A methionine on a loop between two strands is the landmark of this site on a bacterial DUF3850 domain-containing protein. Our binder is an antibody Fv, and its heavy and light chains both reach that residue. No one has measured binding here: every structure and outcome comes from computational prediction.

Target sequence: MKHHDLKTWPPYFQDVMTGVKSFELRENDRDFAVGDTLCLREWDPQVSQYTMRAVTRRVVYVLPGGAFGLASTHVILGLGSI

Starting antibody: VH: QVQLVQSGAEVKKPGSSVKVSCKASGGTFRTYDISWVRQAPGQGLEWMGWIVAFDGAANYAQKFQGRVIITADESSNTAYMELNSLKSEDTAVYYCAKNEFIYDNNNNYYYSGVIAIWGQGTMVTVSS VL: DIVLTQTPLSLPVSLGDQASISCRSSQSLVDIDGINLLHWYLQKPGQSPKLLIYKVSNRYSGVPDRFSGSGSGTDFTLKISRVEAEDLGVYFCSQNTKRPKITFGAGTKLELK

Co-folded model of the target and the binder:
């Protein structure tokens, strides 16, 4: 079980925090797997700073790229609670 | 449990620089967010800045912008604070401290800049 | 910058007394999520600060239930129901409503008599 830290822009961060957004679309550069944990850290691109907000989620589903218009270099991660 | 151990006291001349180390143990260093806070003798607490260890992104209080450099070295589990162009008013105890994630009731965790775990402090004396 | 004003600056007490410490902010401490980002620390003599209360009223792990926090917006209070010798020291309020920036109040020294 791995732990991953990810930058998340403010609108998307807010949606994950409230539960409206239950997935992450990412480049698959870290070998994501079901059971891994994500720390989504809010990053403000306008000032290039972390905002000190973060939310933790568990990967409960992995949709690998290469189908459905998703590039083979990418992955969709289904998010659950810790 | 997470512990932060800082380098020893230093005596410096005005105009010089100081680099204080903060070695972490008891967890996974790359997941740490480290704040630096100073306290002049008999005075209150002053936040200087912080660093996100996993990618080395640092932010500084405006008062210290341009004079302070905060870094992290994952290979040694150590954060550093370097303060340049020292003046007598920089005489203080310098603390490193780990910011904490705040737990919510829905198994969400919010990071709010709350500082829970503090190093022992490093006295830096600047005198001519 | 958000200024935190603590009163009193010195609070003499007897052991067993109730103590009350005020922190007033120059601006509302309610963040974008509707949460008051006001925290309390205790610095005992010769020691590093320790977190007591976060987000107004939540006791940090290991903090006795004689400590309580209250308030909203710009006015906040820390209460100690029965002061014990281990409670003596300097109390600081802190805020980070304008993230990532953190500021502290000047401190309230809780001391005997």
């Amino acid at each position: 079980m791995k732990h991953h830290d990810l930058k998340t822009w403010p609108p998307y961060f807010q949606d994950v925090m409230t539960g409206v957004k239950s997935f992450e679309l990412r480049e698959n550069d870290r070998d994501f797997a079901v059971g891994d944990t994500l720390c989504l850290r809010e990053w403000d691109p306008q000032v290039s700073q972390y905002t000190m907000r973060a939310v933790t989620r568990r990967v409960v589903y992995v949709l690998p790229g290469g189908a459905f218009g998703l590039a083979s270099t990418h992955v969709i991660l289904g998010l659950g609670s810790i | 449990q997470v512990q932060l151990v800082q380098s020893g006291a230093e005596v410096k001349k005005p105009g010089s620089s100081v680099k204080v180390s903060c070695k972490a143990s008891g967890g996974t260093f790359r997941t740490y967010d480290i704040s630096w806070v100073r306290q002049a003798p008999g005075q209150g607490l002053e936040w200087m800045g912080w660093i996100v260890a996993f990618d080395g992104a640092a932010n500084y209080a405006q008062k210290f912008q341009g004079r302070v450099i905060i870094t992290a070295d994952e290979s040694s589990n150590t954060a550093y604070m370097e303060l340049n162009s020292l003046k007598s008013e920089d005489t203080a105890v310098y603390y490193c401290a780990k910011n904490e994630f705040i737990y919510d009731n829905n198994n969400n965790y919010y990071y709010s800049g709350v500082i829970a775990i503090w190093g022992q402090g490093t006295m830096v004396t600047v005198s001519s | 910058d958000i200024v935190l004003t603590q009163t009193p600056l010195s609070l003499p007490v007897s052991l067993g007394d109730q103590a009350s410490i005020s922190c007033r902010s120059s601006q509302s401490l309610v963040d974008i999520d509707g949460i008051n980002l006001l925290h309390w620390y205790l610095q005992k003599p010769g020691q590093s600060p320790k977190l007591l209360i976060y987000k107004v009223s939540n006791r940090y792990s290991g903090v006795p239930d004689r400590f309580s926090g209250s308030g909203s917006g710009t006015d906040f209070t820390l209460k100690i129901s029965r002061v014990e010798a281990e409670d003596l020291g300097v109390y600081f309020c802190s805020q980070n409503t304008k993230r990532p920036k953190i500021t502290f109040g000047a401190g309230t020294k809780l001391e005997l008599k």

Residues are numbered sequentially along each chain, without an antibody numbering scheme. The methionine is target M52. At the start it touches heavy-chain W50 and Y111 and light-chain R99 and P100, and forms a backbone hydrogen bond with heavy-chain S112. Nearby, CDR-H2 gathers around target Y50, heavy-chain D33 pairs with target R41, and the long CDR-H3 runs along the target strand from R53 to R57. Each candidate is built on the best design so far, called the baseline, and compared with it.

For this binder, heavy-chain R30K is predicted to be binding-neutral. The arginine in CDR-H1 only grazes target D5, and the lysine makes no consistent contact. Both are long and positively charged, and trading one for the other at the rim of the interface appears to matter little. The baseline keeps R30.

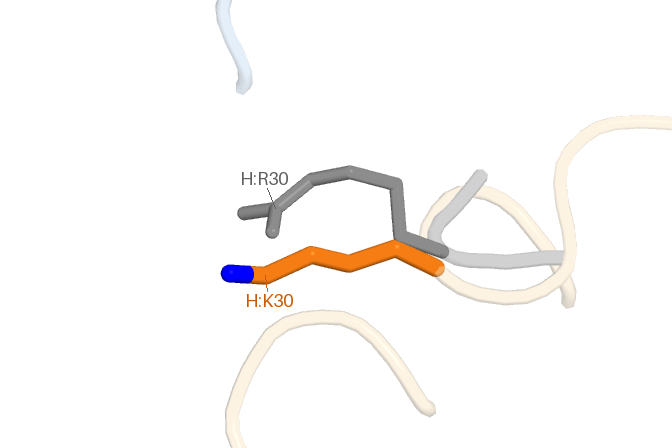
Heavy-chain R30K, with the old side chain in gray and the new in orange; target residues, blue in these close-ups, are too distant to be drawn here. Each close-up shows one of several predicted models, with close polar atoms joined by dashes; the text follows the consensus of the predictions, so the two can differ.

With heavy-chain N108Y present, the binder's predicted grip on the target holds steady. This CDR-H3 asparagine rests against target V55 and hydrogen-bonds to R57. The tyrosine makes a hydrogen bond to R57 through its backbone and lies against R57 and S81. The position has room for a ring, but one set of contacts seems simply to replace another, and the change is not kept.

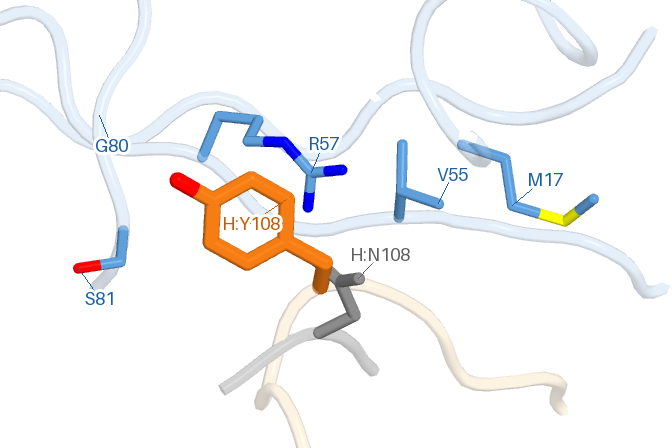
Heavy-chain N108Y with target M17, V55, R57, G80 and S81.

For binding to the target, heavy-chain N59Y is computed to be neutral. The asparagine in CDR-H2 leans on target Q49, and so does the tyrosine. A bigger side chain generally pays off when it finds more surface to cover, and this one finds no new partner. N59 stays.

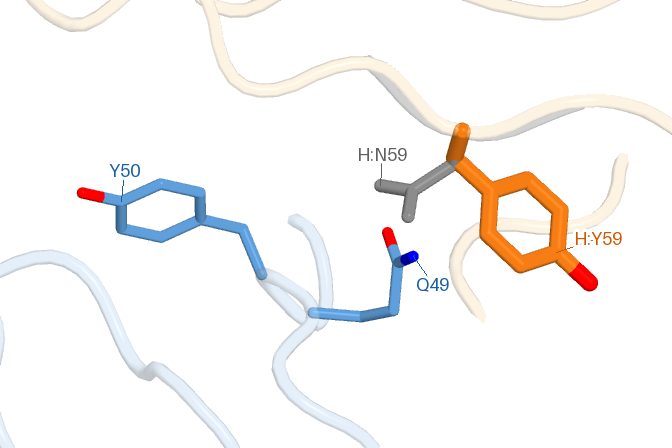
Heavy-chain N59Y beside target Q49 and Y50.

For the heavy-chain D33N variant, we'd expect binding to be weaker than the baseline's. This CDR-H1 aspartate forms a salt bridge with R41, on a target strand. With asparagine, the antibody can no longer be placed on the target with confidence, so there are no new contacts to read. Asparagine has nearly the shape of aspartate but lacks its charge, which suggests that the charge is what counts. The baseline keeps D33.

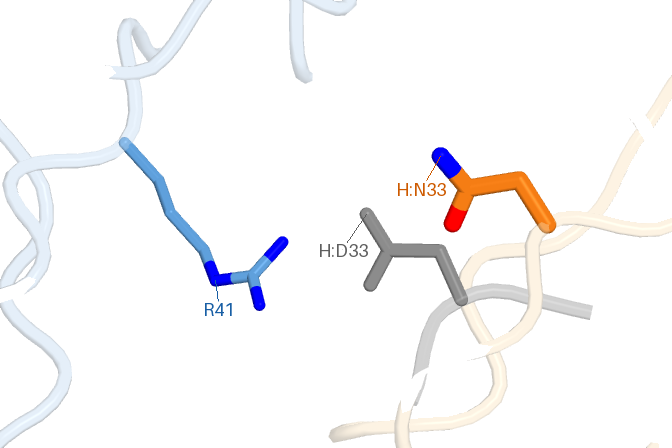
Heavy-chain D33N and target R41.

Against the target, the heavy-chain N108G + Y111E variant performs on par with the baseline in the predictions. In CDR-H3, glycine gives up the asparagine's contacts with target V55 and R57 but makes a backbone-to-backbone hydrogen bond with T56. Heavy-chain Y111 covers target M52, R53 and A54, whereas glutamate only brushes M52 and R53. Heavy-chain N107 also gains a hydrogen bond to the backbone of target M17. The new bonds may offset the lost packing, but neither change is carried forward.

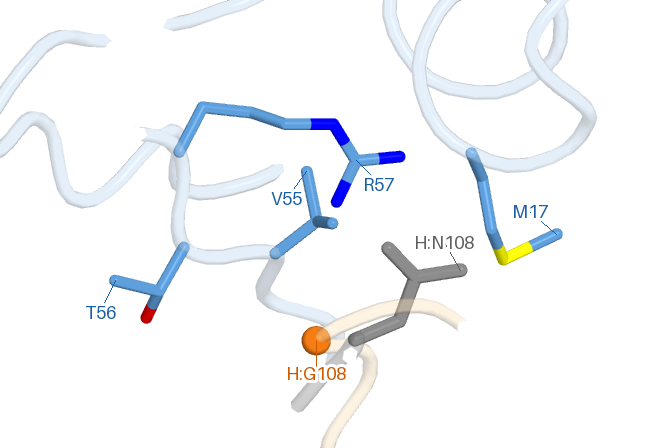
Heavy-chain N108G with target M17, V55, T56 and R57.

For this binder, heavy-chain D33N + G113S is predicted to hinder binding. The baseline has the salt bridge to target R41 and a faint touch between G113, in CDR-H3, and target M52. The variant has no reliable placement. Since D33N does the same by itself, we learn only that the serine fails to rescue it, and the pair is dropped.

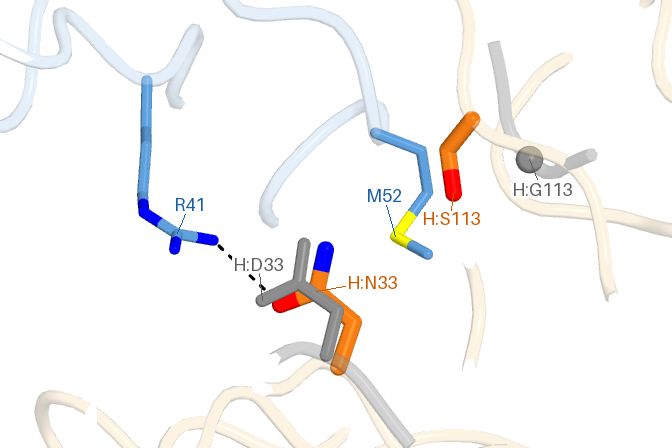
Heavy-chain D33N + G113S with target R41 and M52.

With heavy-chain N108P + Y111S in place, the modelled hold on the target stays about the same. Proline makes none of the asparagine's contacts, and serine trades the tyrosine's packing for a backbone hydrogen bond with target A54. Heavy-chain N99 now touches target M52, heavy-chain F101 meets target R41, and heavy-chain Y109 pairs its backbone with that of target T56. Meanwhile, heavy-chain T31 loses its backbone bond to target R41, and light-chain P100 leaves target M52. CDR-H3 seems able to settle along this strand in several comparable ways. The baseline stands.

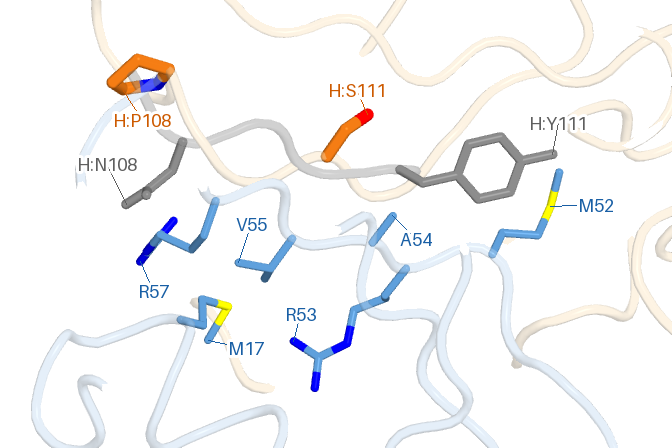
Heavy-chain N108P + Y111S with target M17, M52, R53, A54, V55 and R57.

As far as predicted binding goes, heavy-chain G113A is neutral. Where glycine scarcely reaches target M52, alanine sits against it and forms a backbone hydrogen bond with it. Heavy-chain F101 also picks up target R41. The methyl group evidently fits, but the contacts don't explain why it brings no benefit. G113 remains.

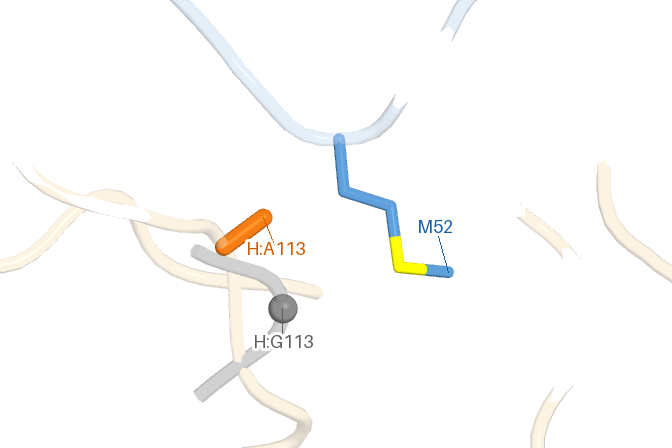
Heavy-chain G113A next to target M52.

For the heavy-chain Y111V variant, we'd expect binding to be on par with the baseline's. The short valine just skims target M52 and R53, giving up the ring's broad contact with those residues and A54. Together with the glutamate and serine variants, this suggests that the tyrosine contributes less than its size implies. With nothing gained, Y111 stays.

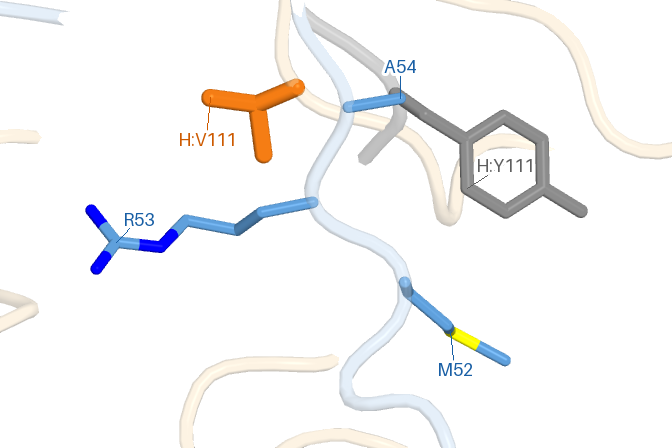
Heavy-chain Y111V with target M52, R53 and A54.

Against the target, the light-chain R99Y variant is predicted to perform better than the baseline. The CDR-L3 arginine lies against target T51, M52 and R53, which puts its positive charge close to that of R53. Tyrosine keeps the contact with T51, and both touches and hydrogen-bonds to target D44. Elsewhere, heavy-chain Y109 gains target V55, while heavy-chain T31 loses its bond to target R41. The benefit probably comes from relieving a repulsion while offering a hydroxyl to a carboxylate, though this candidate cannot separate those effects. R99Y enters the baseline.

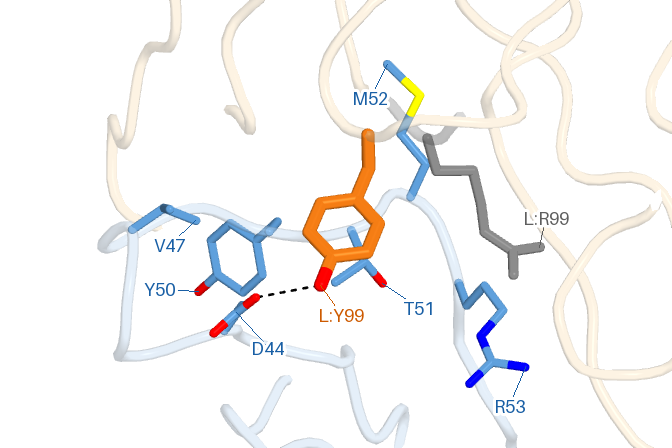
Light-chain R99Y with target D44, V47, Y50, T51, M52 and R53.

For this binder, heavy-chain V52F + Y110A is modelled as binding-neutral. In the present baseline, V52 in CDR-H2 touches target Y50, and Y110 in CDR-H3 rests on target A54 and pairs with its backbone. Phenylalanine extends to target D5 and R41 as well as Y50, but neighboring heavy-chain F54 loses Y50, so the rings may be competing for space. Alanine keeps only the backbone bond. Heavy-chain F101 moves onto target A54, and light-chain K98 gains a backbone bond with target M52. Neither change is adopted.

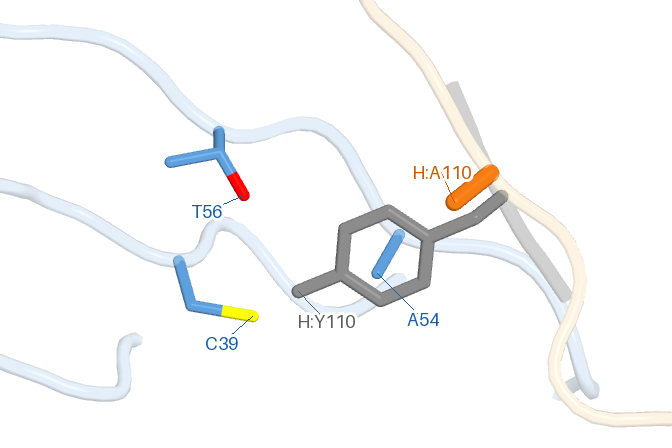
Heavy-chain Y110A with target C39, A54 and T56.

Given heavy-chain Y110T, the binder's hold on the target is expected to stay level. Threonine preserves the backbone pairing with target A54 and replaces the ring's packing with a side-chain hydrogen bond to that same backbone. Heavy-chain T31 regains target R41, and heavy-chain F101 again meets target A54. Backbone pairing needs no particular side chain, which may be why smaller residues are tolerated here. The baseline keeps Y110.

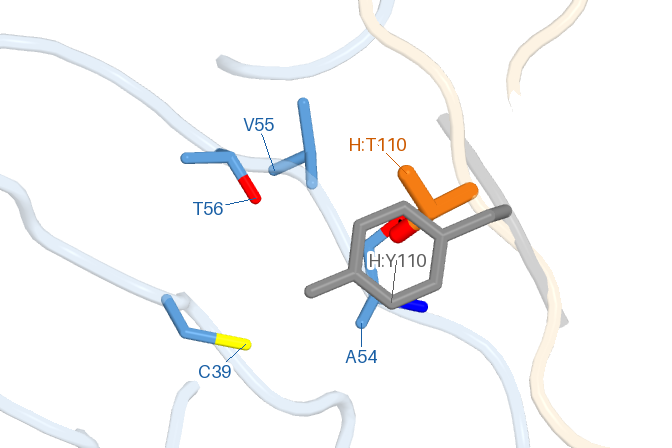
Heavy-chain Y110T with target C39, A54, V55 and T56.

For binding to the target, heavy-chain D33E + Y110R is predicted to be detrimental. Glutamate still forms the salt bridge with target R41. Arginine keeps the backbone bond with target A54 but not the packing, and light-chain K98 gains a backbone bond with target M52. These contacts don't account for the decline. The longer acid might strain the bridge, or the added positive charge might suit this arginine-rich surface poorly. Neither change is tested alone, and both are discarded.

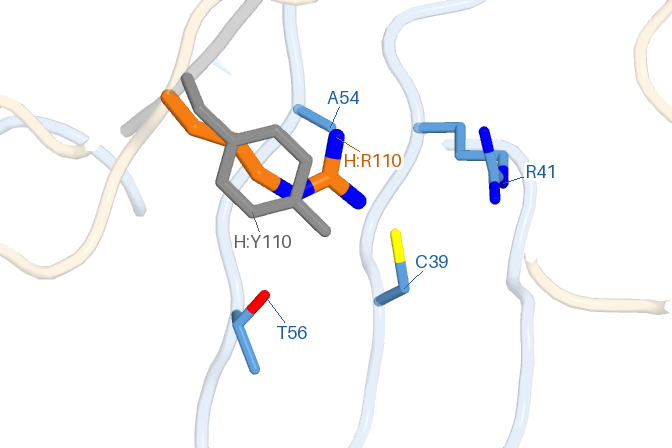
Heavy-chain Y110R with target C39, R41, A54 and T56.

For the heavy-chain D55G variant, we'd expect weaker binding than the baseline's. This CDR-H2 aspartate hydrogen-bonds to target Y50 and sits against it. With glycine, the complex has no trustworthy arrangement. Removing the side chain takes away a partner for the tyrosine and may also make the loop more flexible, and either could explain the result. D55 is retained.

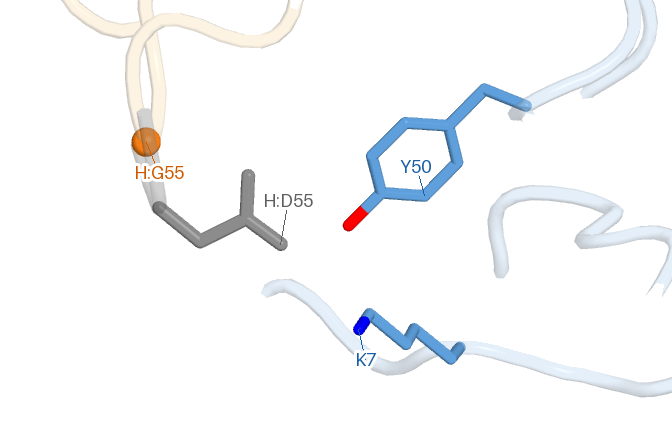
Heavy-chain D55G with target K7 and Y50.

Against the target, the heavy-chain V52P + Y109L variant outperforms the baseline in the predictions. Proline touches target Y50 just as valine does, and may stiffen CDR-H2. In CDR-H3, Y109 contacts target M17, R53 and V55, while leucine contacts F13, M17 and V55, an entirely nonpolar patch where a helix meets the strand. Light-chain Y99 also reaches target V47. Leucine is a plausible match for that patch, but the changes arrive together and share the credit. Both join the baseline.

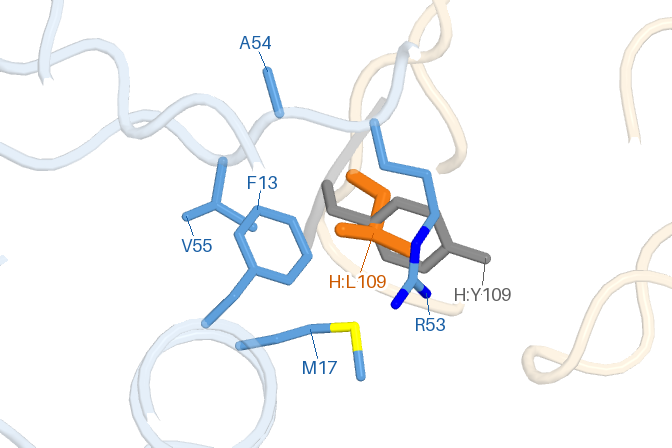
Heavy-chain Y109L with target F13, M17, R53, A54 and V55.

For this binder, heavy-chain Y103P is predicted to help binding. Neither residue at this CDR-H3 position makes lasting contact with the target, so the effect appears to be indirect. Heavy-chain N108 gains hydrogen bonds to target R57 and the backbone of M17, and light-chain K98 meets target T51. In exchange, heavy-chain S112 loses a hydrogen bond to the backbone of target M52, and light-chain I32 leaves target R53. Proline restricts backbone motion and may hold the long loop in a shape that fits the site. The change is kept.

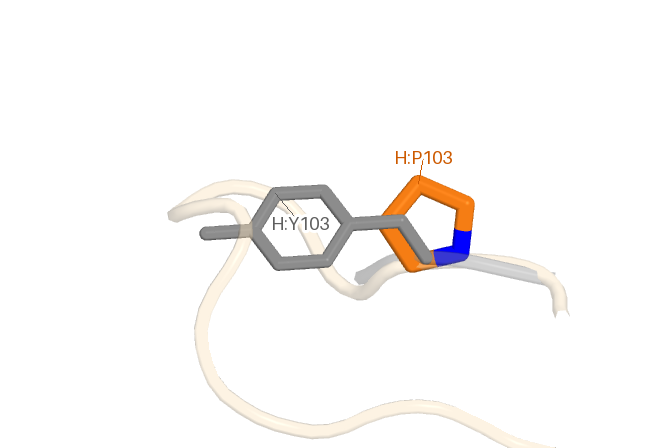
Heavy-chain Y103P, with no target residue near enough to be drawn.

The best design overall combines light-chain R99Y with heavy-chain V52P + Y109L + Y103P. It is predicted to bind far better than the starting antibody, and its interface is modelled with confidence.

Final antibody: VH: QVQLVQSGAEVKKPGSSVKVSCKASGGTFRTYDISWVRQAPGQGLEWMGWIPAFDGAANYAQKFQGRVIITADESSNTAYMELNSLKSEDTAVYYCAKNEFIPDNNNNLYYSGVIAIWGQGTMVTVSS VL: DIVLTQTPLSLPVSLGDQASISCRSSQSLVDIDGINLLHWYLQKPGQSPKLLIYKVSNRYSGVPDRFSGSGSGTDFTLKISRVEAEDLGVYFCSQNTKYPKITFGAGTKLELK

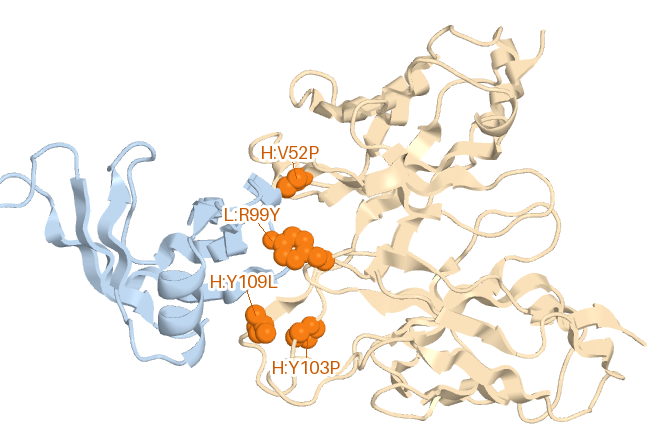
The whole final complex, with the target in pale blue, the antibody in pale orange and the side chains that differ from the start as orange spheres.

The predictions favor aspartate at heavy-chain 33, facing target R41, and at heavy-chain 55, facing target Y50. Heavy-chain W50, P52 and F54 provide nonpolar surface around that tyrosine, while heavy-chain W47 and W50 and light-chain K101 and I102 surround target M52. At light-chain 99, the preference is for a neutral ring that can hydrogen-bond to target D44. Leucine at heavy-chain 109, against target F13 and M17, is favored in combination with proline at heavy-chain 52.

Along the target strand, CDR-H3 appears to depend more on backbone pairing and loop shape than on bulk. Proline is favored at heavy-chain 103, and positions 108, 110 and 111 accept smaller residues. The predictions argue against neutralizing heavy-chain D33, stripping the side chain from heavy-chain D55, combining heavy-chain D33E + Y110R, or leaving arginine at light-chain 99 beside target R53.